# Minibinder mutations against a bacterial deoxyribose-phosphate aldolase

Target, bacterial deoxyribose-phosphate aldolase: MANVNIAKMIDHTLLKADAKKEEILKLCGEAKQYGFKSVCINPGWVNVAAKALAGSDVEICTVIGFPLGANTPETKAFETGNAIANGATEVDMVLNIGALKAGDSDAVLADIQAVVDAAARASKKVIVKVILETCLLTDAEKELACQLCVKAGADFVKTSTGFSTVVQPLPIFS

Starting binder: QILPLLVSFEPIEPYEYDDVEMRINSKNGMELEGKVGGSVLSLSVERDDDDDDDDDDNRKFFFEIFPQFVEIVEEMKRNQ

Folding the sequences together gives this model.
């Protein structure tokens, strides 16, 4: 890792509810100027970001079922398809925490699978990340959630906002 | 596609430097978050799972990645 350009490892995020178009454009301009990996914005801003970043290598990430994770799998799948059609190449879905705590692992799996399947229908490569609300989860629940993410075919897991816990990619197994 | 697996996750006390916050998980690596106005920069680094090199990974993070991240945050703050 010596002398790596860390700018290309950086995600540049603006998810506040009262974000204005000018702030989204500034975010995109900064990502291009500094050579960041991606911007992350709410779904309603994805097309604005796509136009602003046209011709650059900055990726566009958005959130799905955010922040509560309580949307139906069908709604999350629709959000995913819509975001991709508007220019997203990464989607960060939120786990259905209530289903996980109810012990309904089939429902959690189906929820993640719905987003993964929607992303797989795209004609371009789309990365699926799953946000765990780890401040609400026991260690056993975190482990099960990760196993279900792997089974569903998600690419990464992340912790929630709030940063009382660590977000990172998991080790490569093969 | 390569899929990471989160094995174990313990909250640890954040390390702060102005608007930069760091979190460490001994098994899962390190994450940085920097606040610039209303937006957030973030970076995560996967830890090499070689137990012999844990101190070397922490040393590379603190001497190579963390200072560069802080410098980017500071530069962006100056350009606000």
């Amino acid at each position: 890792m010596a002398n790596v350009n860390i700018a290309k490892m950086i995600d540049h995020t603006l998810l506040k509810a009262d974000a204005k178009k000018e702030e989204i454009l500034k975010l995109c301009g900064e990502a291009k100027q500094y050579g960041f990996k991606s911007v992350c914005i709410n779904p309603g801003w994805v097309n604005v970001a796509a136009k602003a970043l046209a011709g650059s290598d900055v990726e566009i990430c958005t959130v799905i079922g955010f922040p509560l994770g309580a949307n139906t799998p069908e709604t999350k799948a629709f959000e995913t398809g819509n975001a991709i059609a508007n220019g997203a190449t990464e989607v960060d879905m939120v786990l259905n925490i209530g289903a996980l705590k109810a012990g309904d692992s089939d429902a959690v799996l189906a929820d993640i699978q719905a987003v993964v399947d929607a992303a797989a229908r795209a004609s371009k490569k789309v990365i699926v990340k799953v946000i765990l609300e780890t401040c609400l989860l026991t260690d056993a629940e975190k482990e099960l959630a990760c196993q279900l993410c792997v089974k569903a075919g998600a690419d990464f897991v992340k912790t929630s906002t709030g940063f009382s816990t660590v977000v990172q990619p998991l080790p490569i197994f093969s | 596609q390569i899929l990471p697996l989160l094995v174990s996750f313990e909250p640890i006390e954040p390390y702060e430097y102005d608007d930069v916050e760091m979190r460490i998980n001994s098994k899962n690596g390190m994450e940085l978050e920097g606040k610039v106005g209303g937006s957030v920069l973030s970076l995560s680094v996967e830890r090499d799972d070689d137990d012999d090199d844990d101190d070397d990974d922490n040393r590379k993070f603190f001497f190579e990645i963390f200072p560069q991240f802080v410098e980017i945050v500071e530069e962006m703050k100056r350009n606000q």

All structures and effects on binding here are computed predictions, not measurements.

## Mutant 1

How does L5K+E33G+E75P compare with the starting binder?

Prediction: It falls far behind, with no reliable pose. Binder L5 has no steady contact to lose, but strand residue E33 lies against target F163 and helix residue E75 against target Y34. Glycine may loosen the strand, and proline may disrupt the helix.

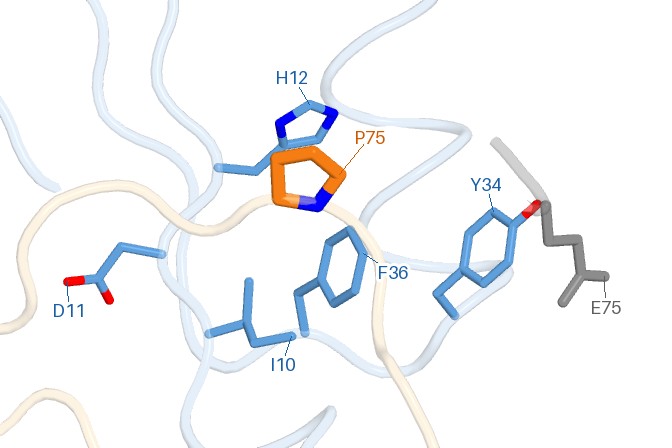
E75P on the earlier pose near target H12, Y34 and F36, with the old side chain gray, the new orange and the target blue. These views use one predicted model apiece and draw its polar contacts as dashes; the text follows the consensus of the predictions, so the two can differ.

## Mutant 2

What does F9L+I72K+Q80K do?

Prediction: Binding is predicted to weaken greatly. Binder helix position 72 trades target I6 for Y34 and keeps F36, placing a charge on a hydrophobic patch, a plausible cost. K80 forms a salt bridge with target E30 but sits near the like-charged K26. Loop position 9 stays in marginal contact.

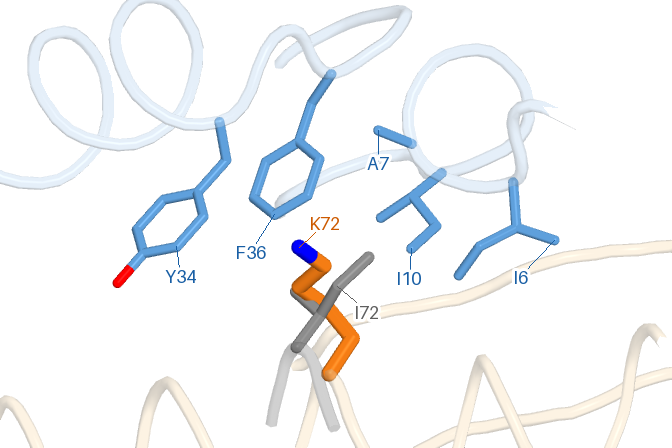
I72K near target I6, Y34 and F36.

## Mutant 3

How does I2F+L5F+E75S fare?

Prediction: It scores level with the running best and is not kept. Binder loop positions 2 and 5 make no steady contact before or after. S75 still rests on target Y34 and adds a hydrogen bond to it, without net benefit.

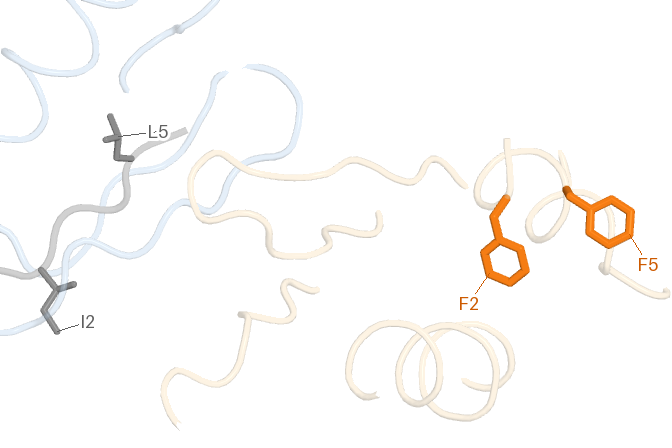
L5F and I2F, with the old binder overlaid on the new pose.

## Mutant 4

What follows from L3F+E46D+F69D?

Prediction: A large predicted loss, with no dependable pose. Binder L3 and E46 contribute little contact, whereas helix residue F69 covers target I6 and I10. Replacing that ring with a small, charged group is the likeliest cause.

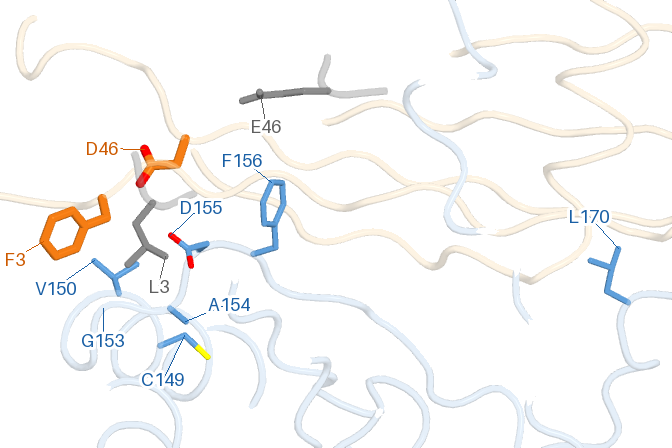
L3F and E46D, with target C149, F156 and L170.

## Mutant 5

Where does Q1T+N28F+E46D land?

Prediction: It ties with the running best, which stays. As the pose shifts, binder loop position 28 leaves target Q168 for a broad patch including L132, C146 and V157. Positions 1 and 46 remain peripheral. The contacts do not explain why this hydrophobic packing brings no gain.

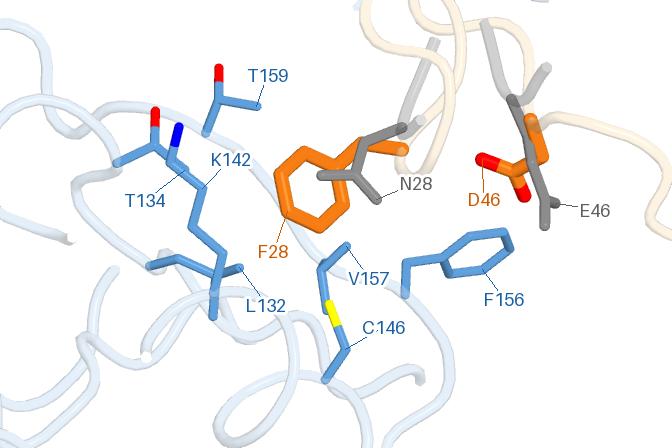
N28F and E46D near target L132, C146 and F156, with the old binder overlaid on the new pose.

## Mutant 6

What is the effect of L6N+N25V+L41R?

Prediction: It is far less likely to bind, by the model, which finds no trustworthy pose. Binder L6 rests on target C146, and strand residue L41 nestles among target I10, H12 and F36. Polar replacements probably suit neither site. Binder N25 only grazes target Q168.

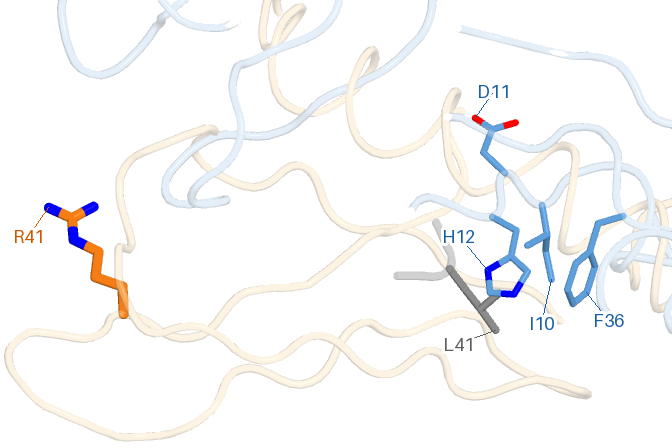
L41R on the earlier pose, beside target I10, H12 and F36.

## Mutant 7

How does E33L+L41V+I72L compare?

Prediction: The model sees no real change, so the running best stands. Binder V41 retains target I10, H12 and F36, while L72 keeps I6 and F36 and adds I10 and Y34. Compact hydrophobic substitutes seem tolerated here. Position 33 lets go of target F163, suggesting that contact is dispensable.

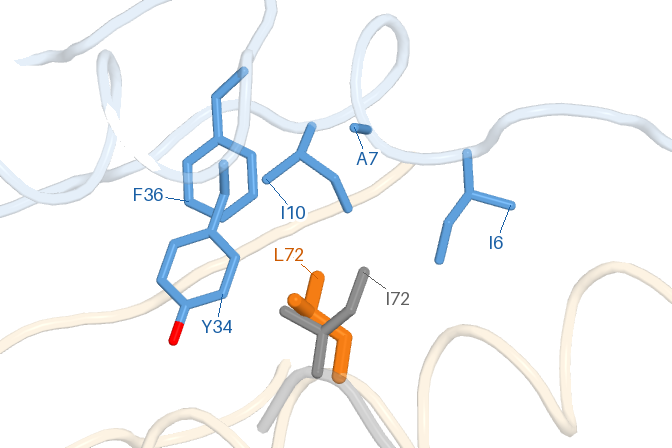
I72L among target I6, I10, Y34 and F36.

## Mutant 8

What happens with E33D+L41F+S44A?

Prediction: It scores far below the running best and has no reliable pose. A rigid ring at binder position 41 may not fit among target I10, H12 and F36. Aspartate may also destabilize the strand at 33, where glutamate meets target F163. Binder S44 merely brushes target M9.

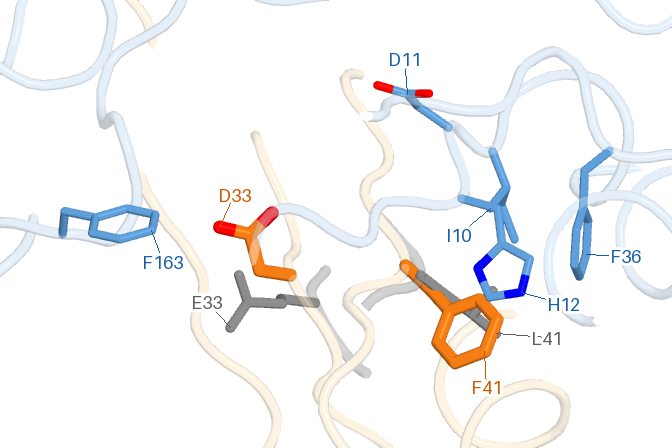
L41F and E33D, with target I10, H12, F36 and F163.

## Mutant 9

What does V7L+S8L+L43M bring?

Prediction: A predicted gain, making it the running best. Binder strand residue M43 covers target I6, M9 and I10, as leucine did. In the loop, position 7 loses a faint contact with target E143, while L8 begins to graze target L132, K142 and C146. The pose shifts and binder F9 settles on target E143. No single mutation can be credited.

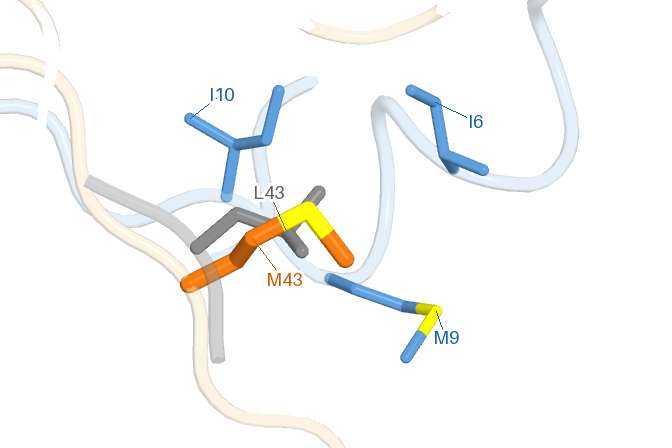
L43M against target I6, M9 and I10.

## Mutant 10

How does adding P14V+K35R+S44V turn out?

Prediction: It comes out ahead in the prediction and becomes the running best. Binder positions 14 and 35 have no steady contact, and 44 still just brushes target M9, so their contacts do not explain the gain. All lie in strands, which valine may stabilize. In the shifted pose, binder F9 leaves target E143, and L8 sits against target L132 and C146.

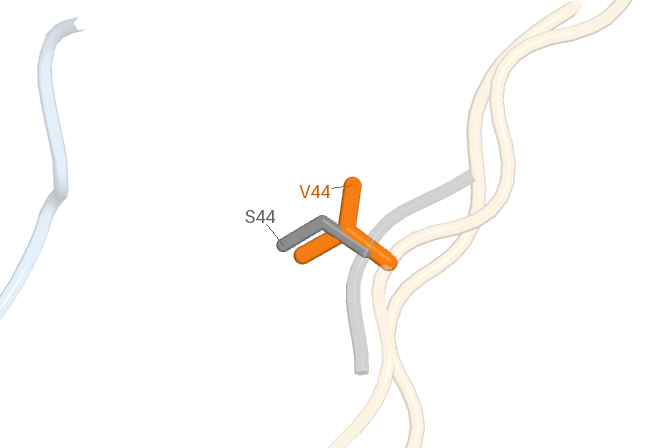
S44V, with no target residue close enough to draw.

## Mutant 11

Where does M43L+R47L+M76L stand?

Prediction: It is about even and is not carried forward. Binder L43 keeps target I6, M9 and I10, hinting that methionine is not essential there. Helix residue L76 loses target H12 but holds E30, Y34 and F36. Position 47 stays out of contact.

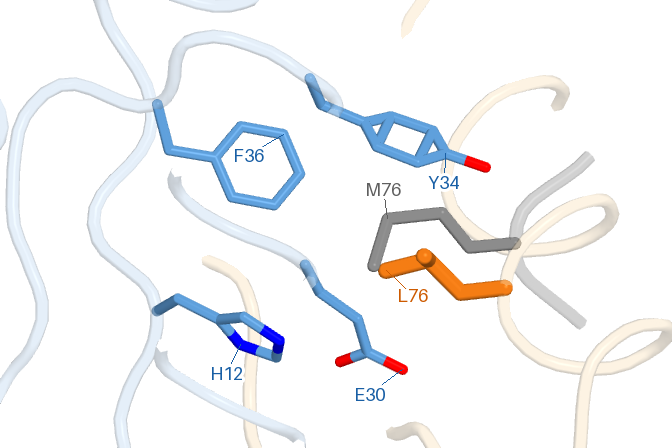
M76L near target H12, E30, Y34 and F36.

## Mutant 12

What results from L41M+M43Y+N79D?

Prediction: It drops far behind in the prediction. Binder M41 keeps leucine's partners, and D79 preserves the hydrogen bond to target Y34. Y43, however, loses target I10, and binder S39 parts from target L14. The bulky tyrosine may disturb how the strand sits, though the other mutations could contribute.

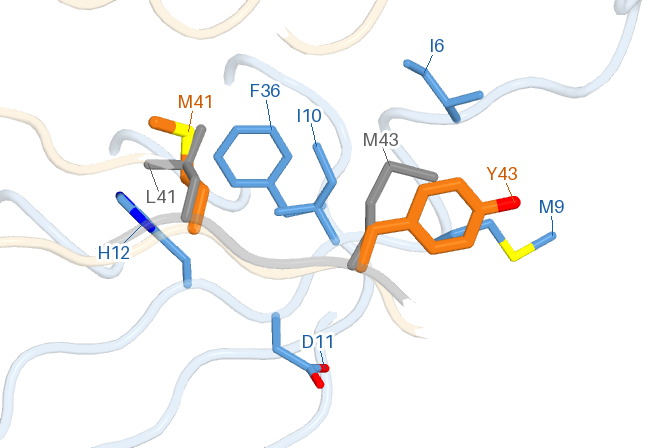
L41M and M43Y beside target I6, M9, I10, H12 and F36.

## Mutant 13

How does F9K+F69W+Q80R perform?

Prediction: A large predicted loss. Binder W69 keeps target I10 but loses I6, perhaps because the larger ring fits poorly. R80 gives up the hydrogen bond to target E30. Position 9 swaps packing on target D139 for a salt bridge with E143, which does not rescue the mutant.

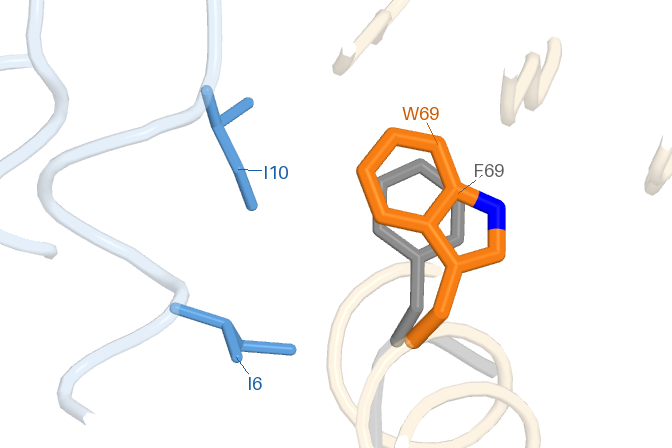
F69W beside target I6 and I10.

## Mutant 14

What does L8Q+E21L+F69I do?

Prediction: It is much less likely to bind, by the model. Binder Q8 loses leucine's packing on target L132 and C146 and its backbone hydrogen bond to K142, plausibly releasing the loop. I69 still reaches target I6 and I10, but binder M43 loses I10 and binder I72 loses I6. Position 21 makes no steady contact.

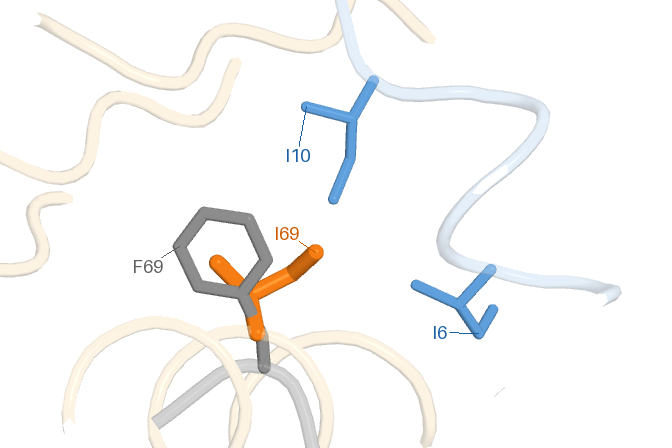
F69I beside target I6 and I10.

## Mutant 15

How does Q1H+L5F+F69L fare?

Prediction: It scores below the running best. Binder position 1 moves its hydrogen bond from the backbone of target A154 to D155, and position 5 keeps target C146. L69 only skims target I6 and I10, suggesting that leucine fills this site less well than phenylalanine.

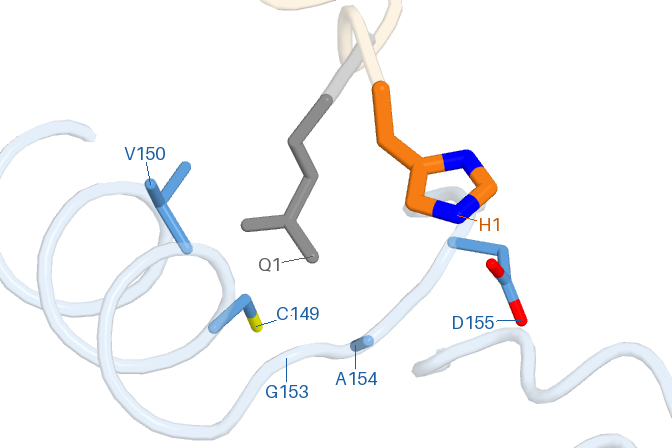
Q1H near target A154 and D155.

## Mutant 16

What comes of I2L+Y17K+E75D?

Prediction: Predicted binding is essentially unchanged, and the running best remains. Binder position 2 exchanges glancing contact with target D155 and F156 for packing on V150. Position 17 stays off the interface. D75 adds a hydrogen bond to target Y34, like serine earlier, again without net gain.

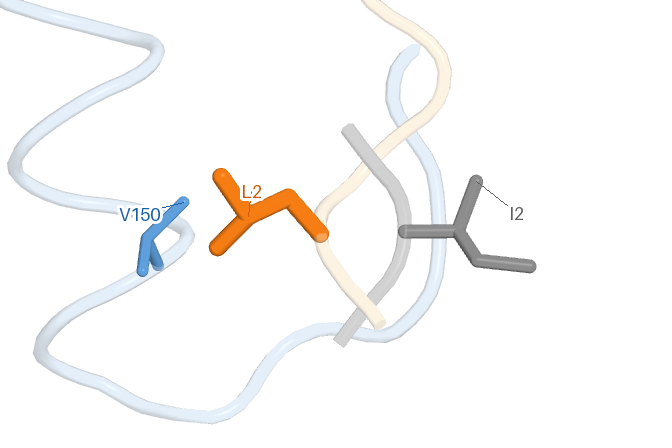
I2L beside target V150.

## Mutant 17

How does E16S+L41M+Q68W compare?

Prediction: Binding is predicted to weaken sharply. Binder helix residue W68 extends from target I6 to A7 and I10, but binder I72 loses target I6 and F36, so the ring may displace its own helix. M41 loses target H12, and binder S39 leaves target L14, as in the other L41M mutant. Position 16 has no steady contact.

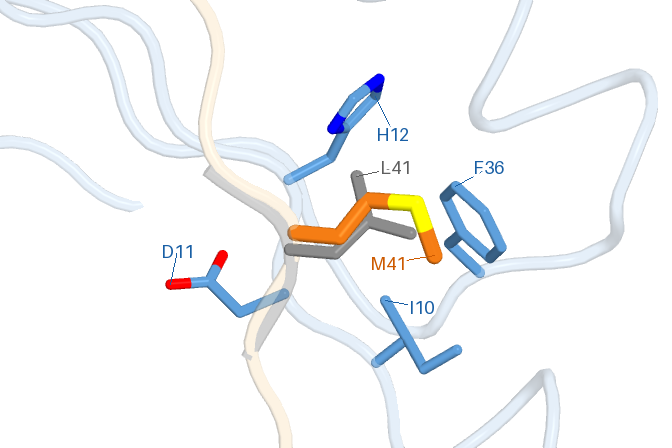
L41M near target I10, H12 and F36.

## The final design

Mutant 10 is the overall best. It carries V7L+S8L+P14V+K35R+L43M+S44V and scores far above the start, with a confidently predicted interface.

Final binder: QILPLLLLFEPIEVYEYDDVEMRINSKNGMELEGRVGGSVLSMVVERDDDDDDDDDDNRKFFFEIFPQFVEIVEEMKRNQ

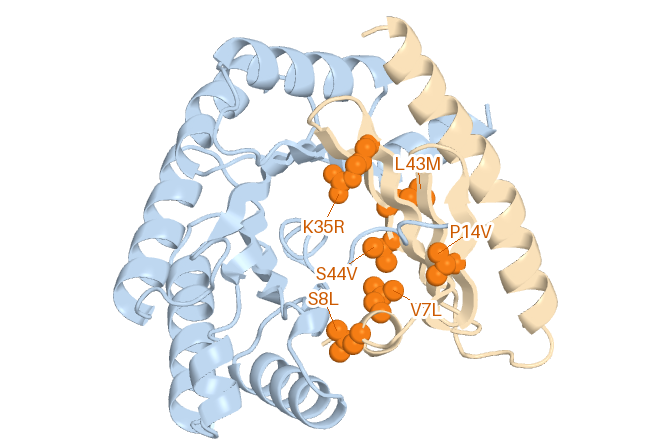
The final complex, with the target pale blue, the binder pale orange and the changed side chains as orange spheres.

## What this target wants

The predictions favor a binder strand paired with the target's, through backbone hydrogen bonds from binder V40 and S42 to target T13 and D11. Binder position 41 suits leucine or valine against target I10, H12 and F36, and position 43 suits methionine or leucine against target I6, M9 and I10.

On the binder helix, they favor phenylalanine at 69, isoleucine or leucine at 72, and methionine or leucine at 76, together covering target I6, I10, Y34 and F36. At the edge, binder N79 and Q80 hydrogen-bond to target Y34 and E30, and position 75 accepts small polar residues. In the binder's N-terminal loop, leucine at 8 appears useful against target L132 and C146.

The predictions argue against charges at binder positions 41, 69 and 72, aromatic rings at 41, 43 and 68, methionine at 41, replacing F69, and proline in the helix. Because every mutant combines mutations, these preferences are inferences rather than isolated effects.